Biochemist: An isoleucine in a loop of ribose-5-phosphate isomerase A, from Sphingomonadaceae, offers a nanobody both its greasy side chain and its backbone.

The target sequence is: MVECLHDPGTIAALKRAAADAAIARVEDGMLVGLGTGTTVSFLIAGLGRRVTAGLRIEIVATSHATVRQAAAAGLPIRPFNSLASVDLAIDGADELDVQLRAIKGHGGAMLREKIVAAAAAHMVAIIDASKEVVTLGRGVLPVETLPFAATFVAHRVEALGASVSMRMAGNVPYRTDQNNIVLDCGFGALADPEGLASALSAIPGVLGHGLFLDEIDAAFVGRRDGVAHLIRAAQGVIL

The starting nanobody is: EVQLVESGGGVVQPGGSLRLSCVASRISFDDYYMAWYRQTPGNQRDWLATILEDGSGLYADSVKGRFTVSRDNAKNTVYLQMNSLRPEDTALYYCRDLSDNYWGQGTLVTVSS

Structure prediction before any mutation:
């Protein structure tokens, strides 16, 4: 008989541990914004089990993929379009620094994710340790743009110092749930993320970008030695 | 207080079509996701499709391309058009307002020759 081995150091185990820590913060009566991605999939499954066991919550989804997963898990879902706020938002990130600034958008849902994060009384990131960075910009920075403006925005972003590629789904351009284009922008290490975010937002046709500089209030980080709980203080992060 | 009434089930041959209806009282579909599920005896209810607030549909892989969800807001009615039906589609079909846990009694679909 082959023994079933659980390795708590695997990336999947670290994602589950971060998600489980966030699940423990969800209380009866909350309206919870749920992000998109593989770490959020563990969160959705876990919340589904808690709702089956009697937890009373509603969720707001950040993508069609999250609606599908949450519906399959039996979670009550409200559309965001008639809401001004949520109690708690929980989402993953592609990069997170020590100041709880993040890059998001590899899943293609960054526009709705930022909207829900901004509407949340409390925004919590869930990541595994592989997403921790000293300096943002290890990977690409996604930019969501109207299709009308895609070439114009690409040239303007190149002038800011990036290599720019249009995100593809096979042989056709990738389209977000809002039917927009995503540009994957390689800036390298970001010396001034706040200045870059301002410059991106000023380009006509940019609907959103992957820099989450002020939205994240706390994070659960799945590390080999346990889950770290990082909290943004008024002037920085305190452990 | 919200009542969901499914109808349109019946017996159909393989390859056939049916259109299910779900009439809701006391809600506006503009503010809610409506969904279809199905259940066979001894199993949990399986999600099939959701109609979003903008009228677009999301589908489970098992029914994508064969089933279409739509709505008529003037009638407070959601539809499930089922084409190319197979014997494994035999089940009780339910609609649900995804914002709560209310379920109707369902409508039976039997696919057999």
């Amino acid at each position: 008989m082959v023994e079933c081995l659980h390795d708590p150091g695997t990336i999947a185990a670290l994602k589950r541990a971060a998600a489980d820590a966030a699940i423990a913060r969800v209380e009866d009566g909350m309206l919870v914004g749920l992000g998109t991605g593989t770490t959020v999939s563990f969160l959705i499954a876990g919340l589904g089990r808690r709702v089956t066991a009697g937890l009373r919550i509603e969720i707001v989804a950040t993508s069609h993929a999250t609606v599908r997963q949450a519906a399959a898990a039996g979670l009550p879902i409200r559309p965001f379009n008639s809401l001004a706020s949520v109690d708690l938002a929980i989402d993953g990130a592609d990069e997170l620094d020590v100041q709880l600034r993040a890059i998001k958008g590899h899943g293609g849902a960054m526009l709705r994710e930022k909207i829900v994060a901004a509407a949340a009384a409390h925004m919590v990131a869930i990541i595994d340790a592989s997403k921790e960075v000293v300096t943002l910009g290890r990977g690409v920075l996604p930019v969501e743009t109207l299709p009308f403006a895609a070439t114009f925005v690409a040239h303007r972003v190149e002038a800011l110092g990036a290599s720019v590629s249009m995100r593809m789904a096979g042989n056709v351009p990738y389209r977000t749930d809002q039917n927009n284009i995503v540009l994957d922008c390689g800036f390298g290490a970001l010396a001034d993320p706040e200045g870059l975010a301002s410059a991106l937002s000023a380009i006509p046709g940019v609907l959103g970008h992957g820099l989450f500089l002020d939205e994240i209030d706390a994070a659960f980080v799945g590390r080999r030695d346990g889950v770290a709980h990082l909290i943004r203080a008024a002037q920085g992060v305190i452990l | 207080e919200v009542q969901l009434v499914e109808s349109g089930g019946g017996v159909v041959q393989p390859g056939g079509s049916l259109r299910l209806s779900c009439v809701a009282s006391r809600i506006s579909f503009d503010d809610y996701y409506m969904a279809w599920y199905r259940q066979t005896p001894g199993n949990q209810r399986d999600w099939l499709a959701t109609i979003l607030e903008d009228g677009s549909g999301l589908y489970a892989d098992s029914v994508k391309g064969r089933f279409t969800v739509s709505r008529d807001n003037a009638k407070n009615t959601v539809y499930l058009q089922m084409n190319s039906l197979r014997p494994e589609d035999t089940a009780l079909y339910y609609c649900r307002d995804l914002s709560d846990n209310y379920w109707g009694q369902g409508t039976l679909v039997t696919v057999s020759s």

How do they meet?

Structural biologist: Every structure and binding outcome here is computed, not measured. With each chain numbered sequentially, that isoleucine is Ile77. The binder's Leu98, in CDR3, makes a backbone-to-backbone hydrogen bond with it and rests against both it and target Ala71. In CDR1, Tyr33 covers target Val67, Ile77 and Pro79. CDR2's Leu52 and Leu58 and framework Trp47 lie along a target helix, where binder Tyr37 hydrogen-bonds to the Ala71 backbone.

Biochemist: Suppose the binder has phenylalanine in place of Leu98. What happens to binding?

Structural biologist: It is predicted to weaken. The ring still meets target Ala71 and Ile77 and adds Pro76, but the backbone hydrogen bond disappears. Its rigid bulk may hold the main chains apart.

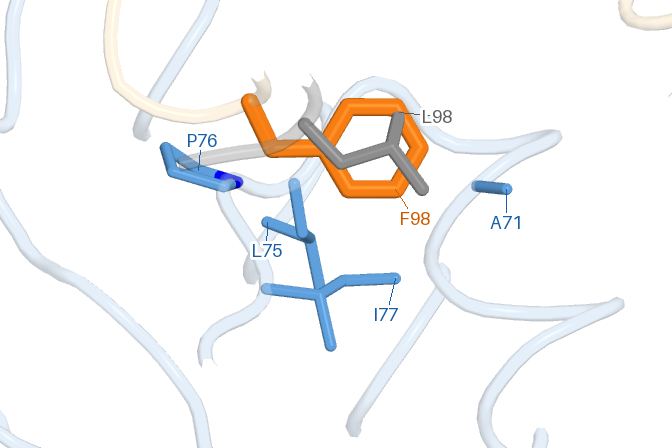
Phenylalanine (orange) in place of binder Leu98 (gray), with target Ala71, Pro76 and Ile77 in blue. Only one of the repeated predictions is pictured each time, with dashes for its possible hydrogen bonds; the text counts only contacts that most of the models share.

Biochemist: Is phenylalanine in place of Ser99 bad news for the binder?

Structural biologist: Yes, very bad news in the prediction. This CDR3 serine only grazes target Glu58, Pro76, Ile77 and Arg78. The variant has no reliable placement, so crowding is only a guess.

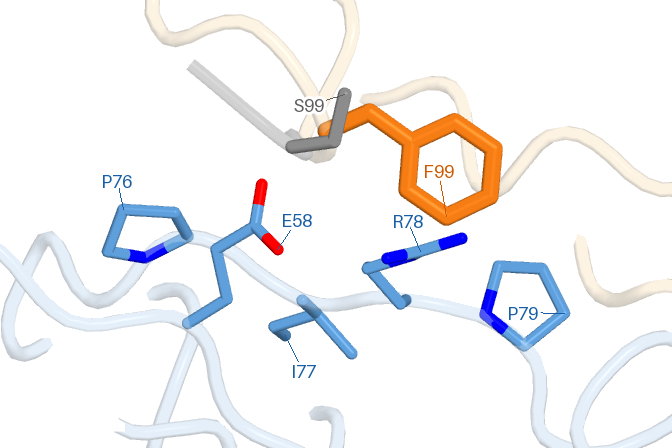
Phenylalanine in place of binder Ser99, with target Glu58, Ile77 and Arg78.

Biochemist: Does the binder stick better with methionine in place of Tyr33 and valine in place of Asp100?

Structural biologist: No, predicted binding is far worse, with no dependable pose. Binder Asp100 has no steady contact to lose, which casts suspicion on removing the tyrosine from its hydrophobic patch, but the swaps come together.

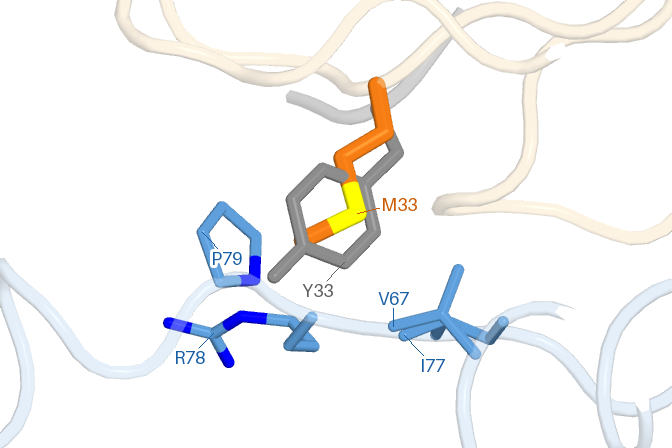
Methionine in place of binder Tyr33, with target Val67, Ile77 and Pro79.

Biochemist: Does leucine in place of binder Ser99 count as a gain-of-binding variant?

Structural biologist: No, it is expected to lose binding. Leucine presses against target Glu58 and Arg78, which serine only brushes, and binder Tyr59 gains a backbone hydrogen bond to target Arg68. These added contacts don't explain the loss.

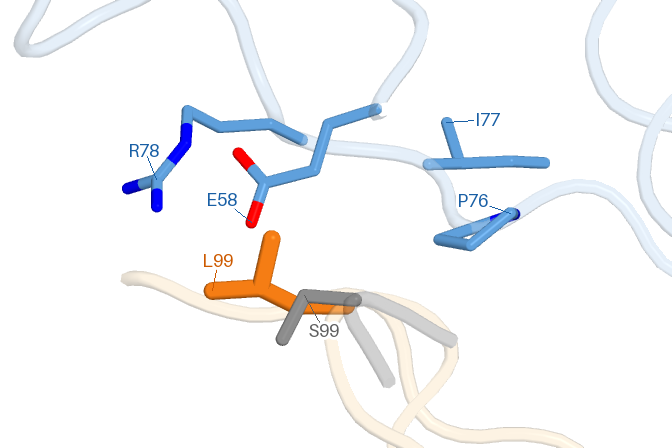
Leucine in place of binder Ser99, with target Glu58 and Arg78.

Biochemist: Would aspartate in place of Leu98 hurt the binder's grip?

Structural biologist: Yes, the modelled grip weakens greatly, and no convincing complex forms. Target Ala71 and Ile77 give leucine a nonpolar seat, where a carboxylate would probably shed water without compensation.

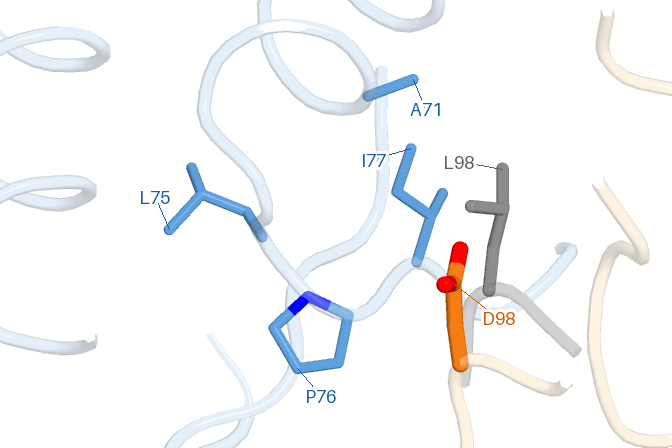
Aspartate in place of binder Leu98, with target Ala71 and Ile77.

Biochemist: What happens with asparagine in place of binder Ser28?

Structural biologist: Little change is predicted. Neither residue at this CDR1 position holds on to the target. Binder Leu58 picks up contact with target Arg68, without evident benefit, so the starting design remains the baseline.

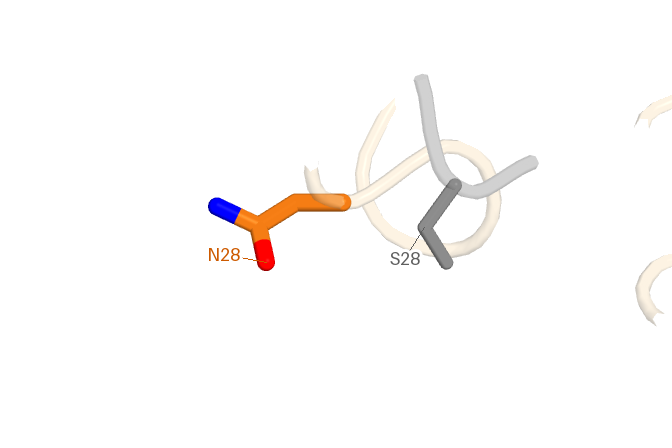
Asparagine in place of binder Ser28, with no target residue near enough to draw.

Biochemist: Is it bad news to combine isoleucine in place of Tyr33 with aspartate in place of Leu98?

Structural biologist: Yes, computed binding falls sharply, and the binder's position becomes uncertain. Both original side chains lean on target Ile77, so its hydrophobic cover plausibly suffers. The aspartate is very damaging alone, leaving the new isoleucine's share unknown.

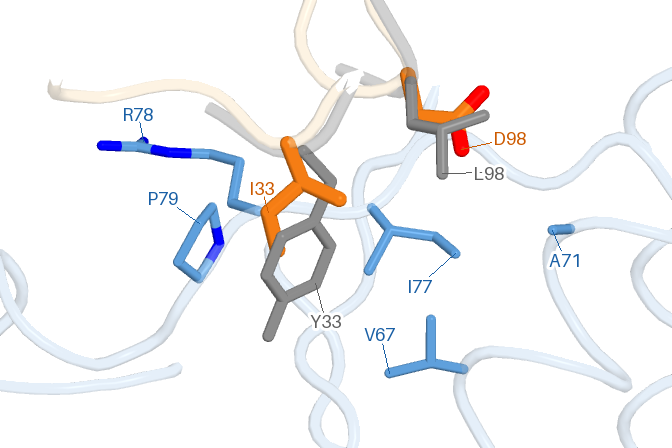
Isoleucine in place of binder Tyr33 and aspartate in place of Leu98, laid onto the baseline pose, with target Val67, Ala71, Ile77 and Pro79.

Biochemist: Do glutamine in place of Leu58 and aspartate in place of Tyr59 make the binder stick better?

Structural biologist: No, they make predicted binding much worse, leaving no trustworthy pose. In the baseline, Leu58 sits against target His64 and Val67, while Tyr59 skims target Arg68. More polar residues may suit that helix poorly, though neither swap is isolated.

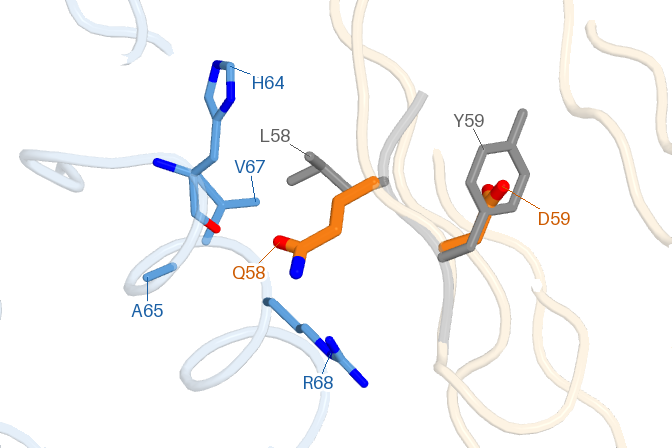
Glutamine in place of binder Leu58 and aspartate in place of Tyr59, laid onto the baseline pose, with target His64, Val67 and Arg68.

Biochemist: Is binding gained with threonine in place of Tyr59 and tryptophan in place of Ser99?

Structural biologist: No, the prediction is a loss. Glancing contacts become definite ones: binder Thr59 makes a backbone hydrogen bond to target Arg68, and the tryptophan hydrogen-bonds to target Glu58 while lying against Arg78 and Pro79. Binder Leu52 also reaches target Val67. The contacts leave the decline unexplained.

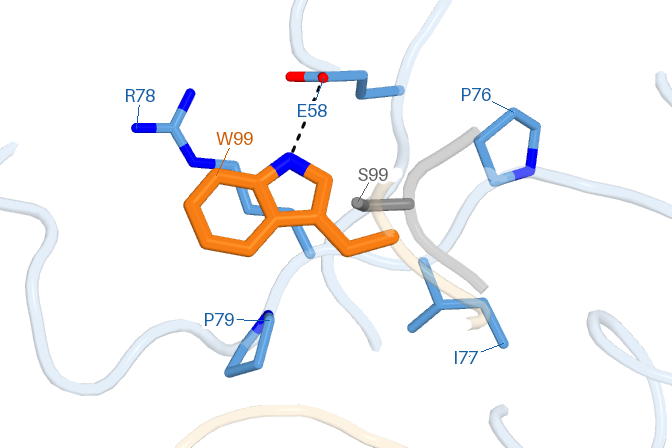
Tryptophan in place of binder Ser99, with target Glu58, Arg78 and Pro79.

Biochemist: Would methionine in place of Leu98 loosen the binder's hold?

Structural biologist: No, it is predicted to improve it, and this becomes the baseline. Methionine keeps leucine's contacts with target Ala71 and Ile77, including the backbone hydrogen bond. Its flexible, unbranched chain may fit more comfortably, though the unchanged contacts cannot confirm that.

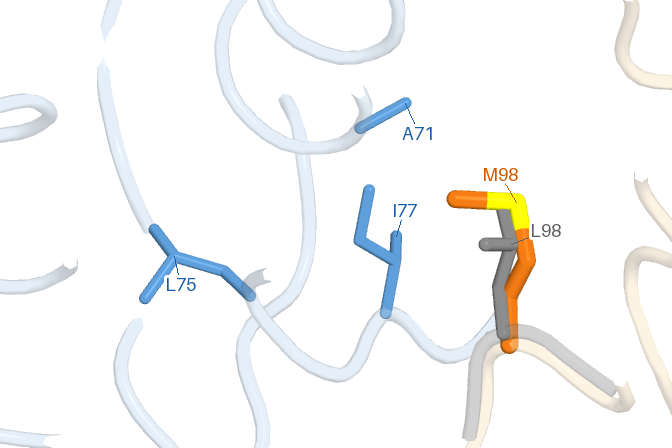
Methionine in place of binder Leu98, with target Ala71, Leu75 and Ile77.

Biochemist: Suppose that baseline takes threonine in place of Ser99. What follows?

Structural biologist: Modelled binding improves, and the swap is carried forward. Serine's light touch gives way to a hydrogen bond with the target's Ile77 backbone and packing against Arg78 and Pro79. The added methyl may orient the hydroxyl while filling a little space. Binder Asp31 also gains a hydrogen bond to target Asn81, and binder Asp100 forms a salt bridge with target Arg78, albeit near the like-charged Glu58.

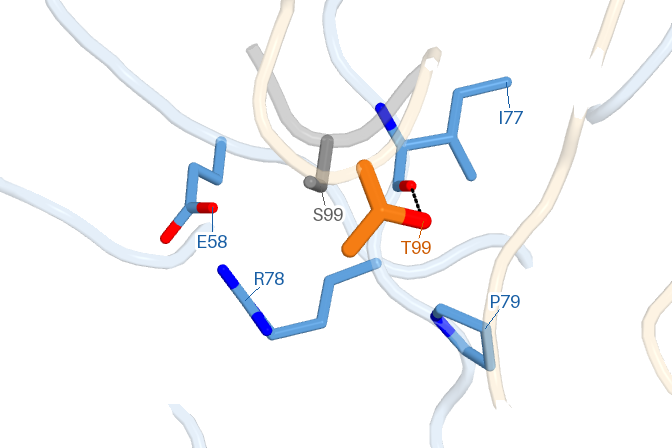
Threonine in place of binder Ser99, with target Ile77, Arg78 and Pro79.

Biochemist: Is tryptophan in place of binder Tyr33 bad news?

Structural biologist: Yes, expected binding drops steeply, with no settled pose. Tyrosine's spot over target Val67, Ile77 and Pro79 seems to demand a particular shape, which a larger aromatic may not match.

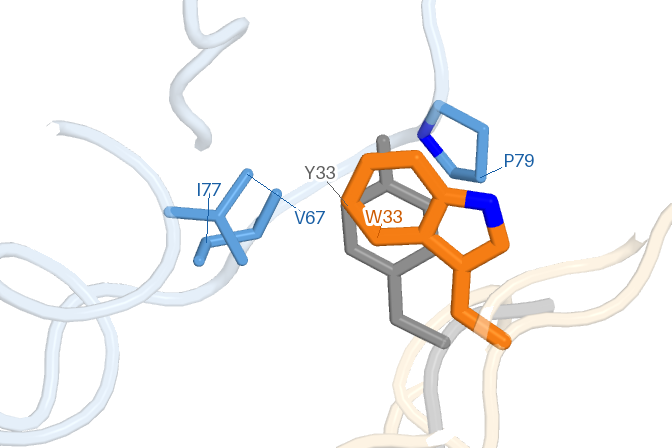
Tryptophan in place of binder Tyr33, with target Val67, Ile77 and Pro79.

Biochemist: Does the binder hold better with leucine in place of Tyr33 and aspartate in place of Glu53?

Structural biologist: No, it is predicted to hold far worse. Leucine retains target Ile77 and Pro79 but loses Val67. Glutamate brushes target Pro79 and Asn81, the shorter aspartate only Asn81. The binder's Asp100 salt bridge also goes. Reduced reach at either position could be responsible.

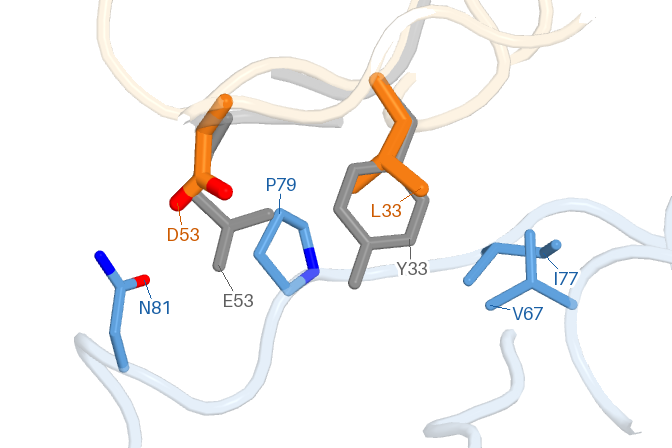
Leucine in place of binder Tyr33 and aspartate in place of Glu53, with target Val67, Ile77, Pro79 and Asn81.

Biochemist: Should leucine in place of binder Thr99 be considered a gain?

Structural biologist: No, it is a large computed loss. Leucine lies against target Glu58 and Arg78 but has no hydroxyl, and the bond from this position to the Ile77 backbone is gone. So are the binder's Asp100 salt bridge and a hydrogen bond from binder Arg96 to the target's Gly74 backbone. Threonine seems to help seat its CDR3 neighbours.

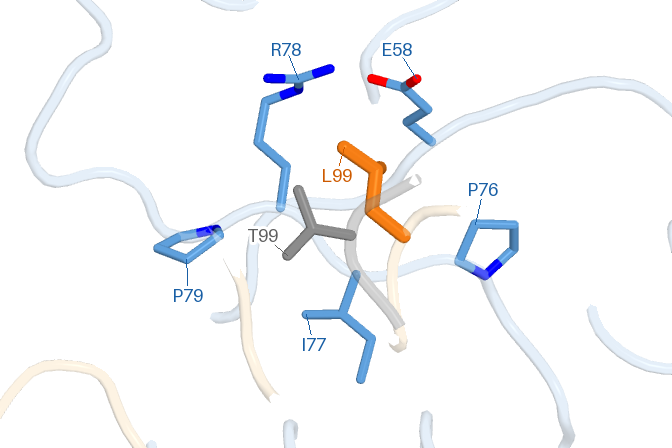
Leucine in place of binder Thr99, with target Glu58, Ile77 and Arg78.

Biochemist: Would lysine in place of Tyr32, with asparagine in place of Glu53, hurt the binder's grip?

Structural biologist: No, the predicted grip improves, and both join the baseline. Lysine, like tyrosine, merely grazes target Pro79. Asparagine settles against Pro79 and hydrogen-bonds to target Asn81, both of which glutamate only skims. That suggests the neutral amide helps, but the pair shares the credit.

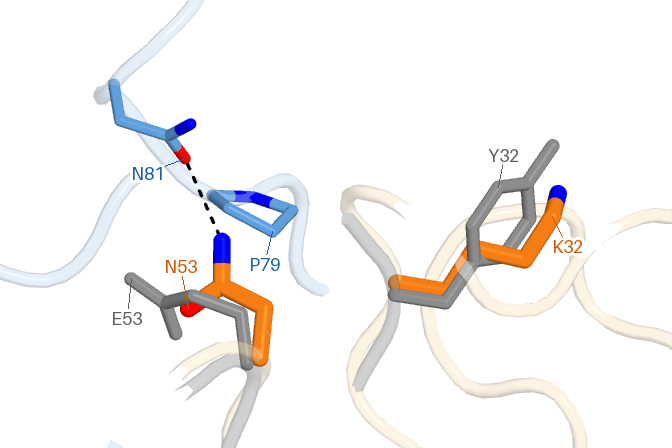
Lysine in place of binder Tyr32 and asparagine in place of Glu53, with target Pro79 and Asn81.

Biochemist: What if the binder has threonine in place of Leu52?

Structural biologist: Binding is expected to weaken, so leucine stays. It lightly touches target His64 and Val67, whereas the shorter, more polar threonine makes no lasting contact. Even marginal hydrophobic cover may matter here.

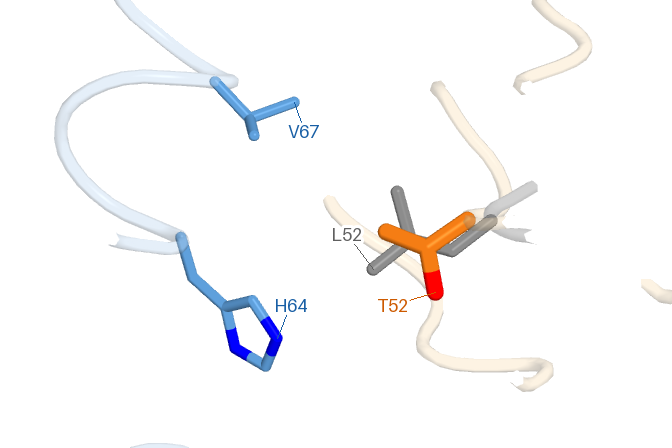
Threonine in place of binder Leu52, with target His64 and Val67.

Biochemist: Are histidine in place of Lys32 and serine in place of Asp100 bad news for the binder?

Structural biologist: Neither good nor bad, by prediction, so the baseline stands. Neither new residue engages the target steadily. Lysine's contact with target Pro79 is faint anyway, and removing aspartate ends both attraction to target Arg78 and repulsion from Glu58, which may cancel.

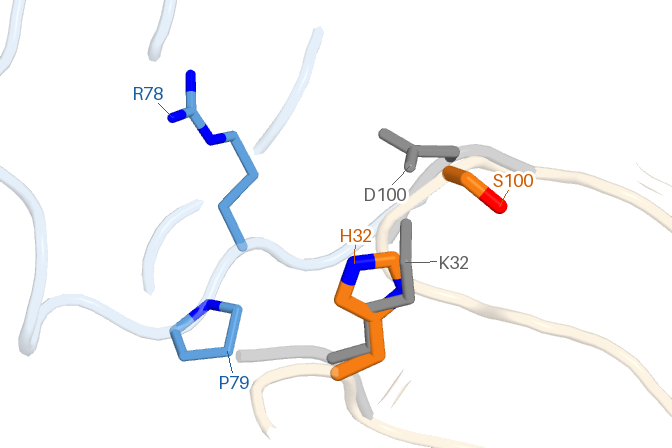
Histidine in place of binder Lys32 and serine in place of Asp100, with target Arg78 and Pro79.

Biochemist: Which design comes out best overall?

Structural biologist: The one carrying Lys32, Asn53, Met98 and Thr99. Its predicted binding is far better than the start's, and its interface is modelled with confidence.

Its sequence is: EVQLVESGGGVVQPGGSLRLSCVASRISFDDKYMAWYRQTPGNQRDWLATILNDGSGLYADSVKGRFTVSRDNAKNTVYLQMNSLRPEDTALYYCRDMTDNYWGQGTLVTVSS

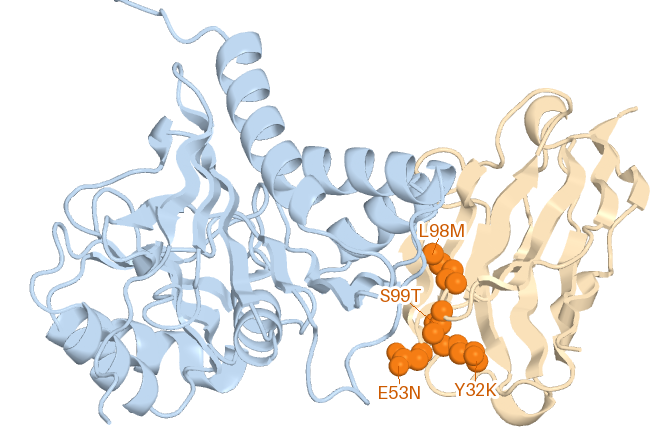
The final complex, with the target pale blue, the binder pale orange and side chains that differ from the start as orange spheres.

Biochemist: So what does this target want from a binder?

Structural biologist: The predictions favor a close fit to the target loop around Ile77. At binder position 98, that means flexible, hydrophobic methionine with the backbone hydrogen bond intact. At 99 it means compact threonine, bonding to the same backbone, and at 33 tyrosine, covering target Ile77 and Pro79.

Along the target helix, the favored binder keeps hydrophobic Trp47, Leu52 and Leu58, plus Tyr37's hydrogen bond. Its Asp31 and Asn53, the latter introduced alongside Lys32, give target Asn81 polar partners, and its Arg96 bonds to the target's Gly74 backbone. The Asp100 salt bridge looks dispensable.

The predictions argue against phenylalanine or aspartate at binder position 98, bulky side chains at 99, replacing Tyr33, shortening Leu52 to threonine, and making 58 and 59 more polar together.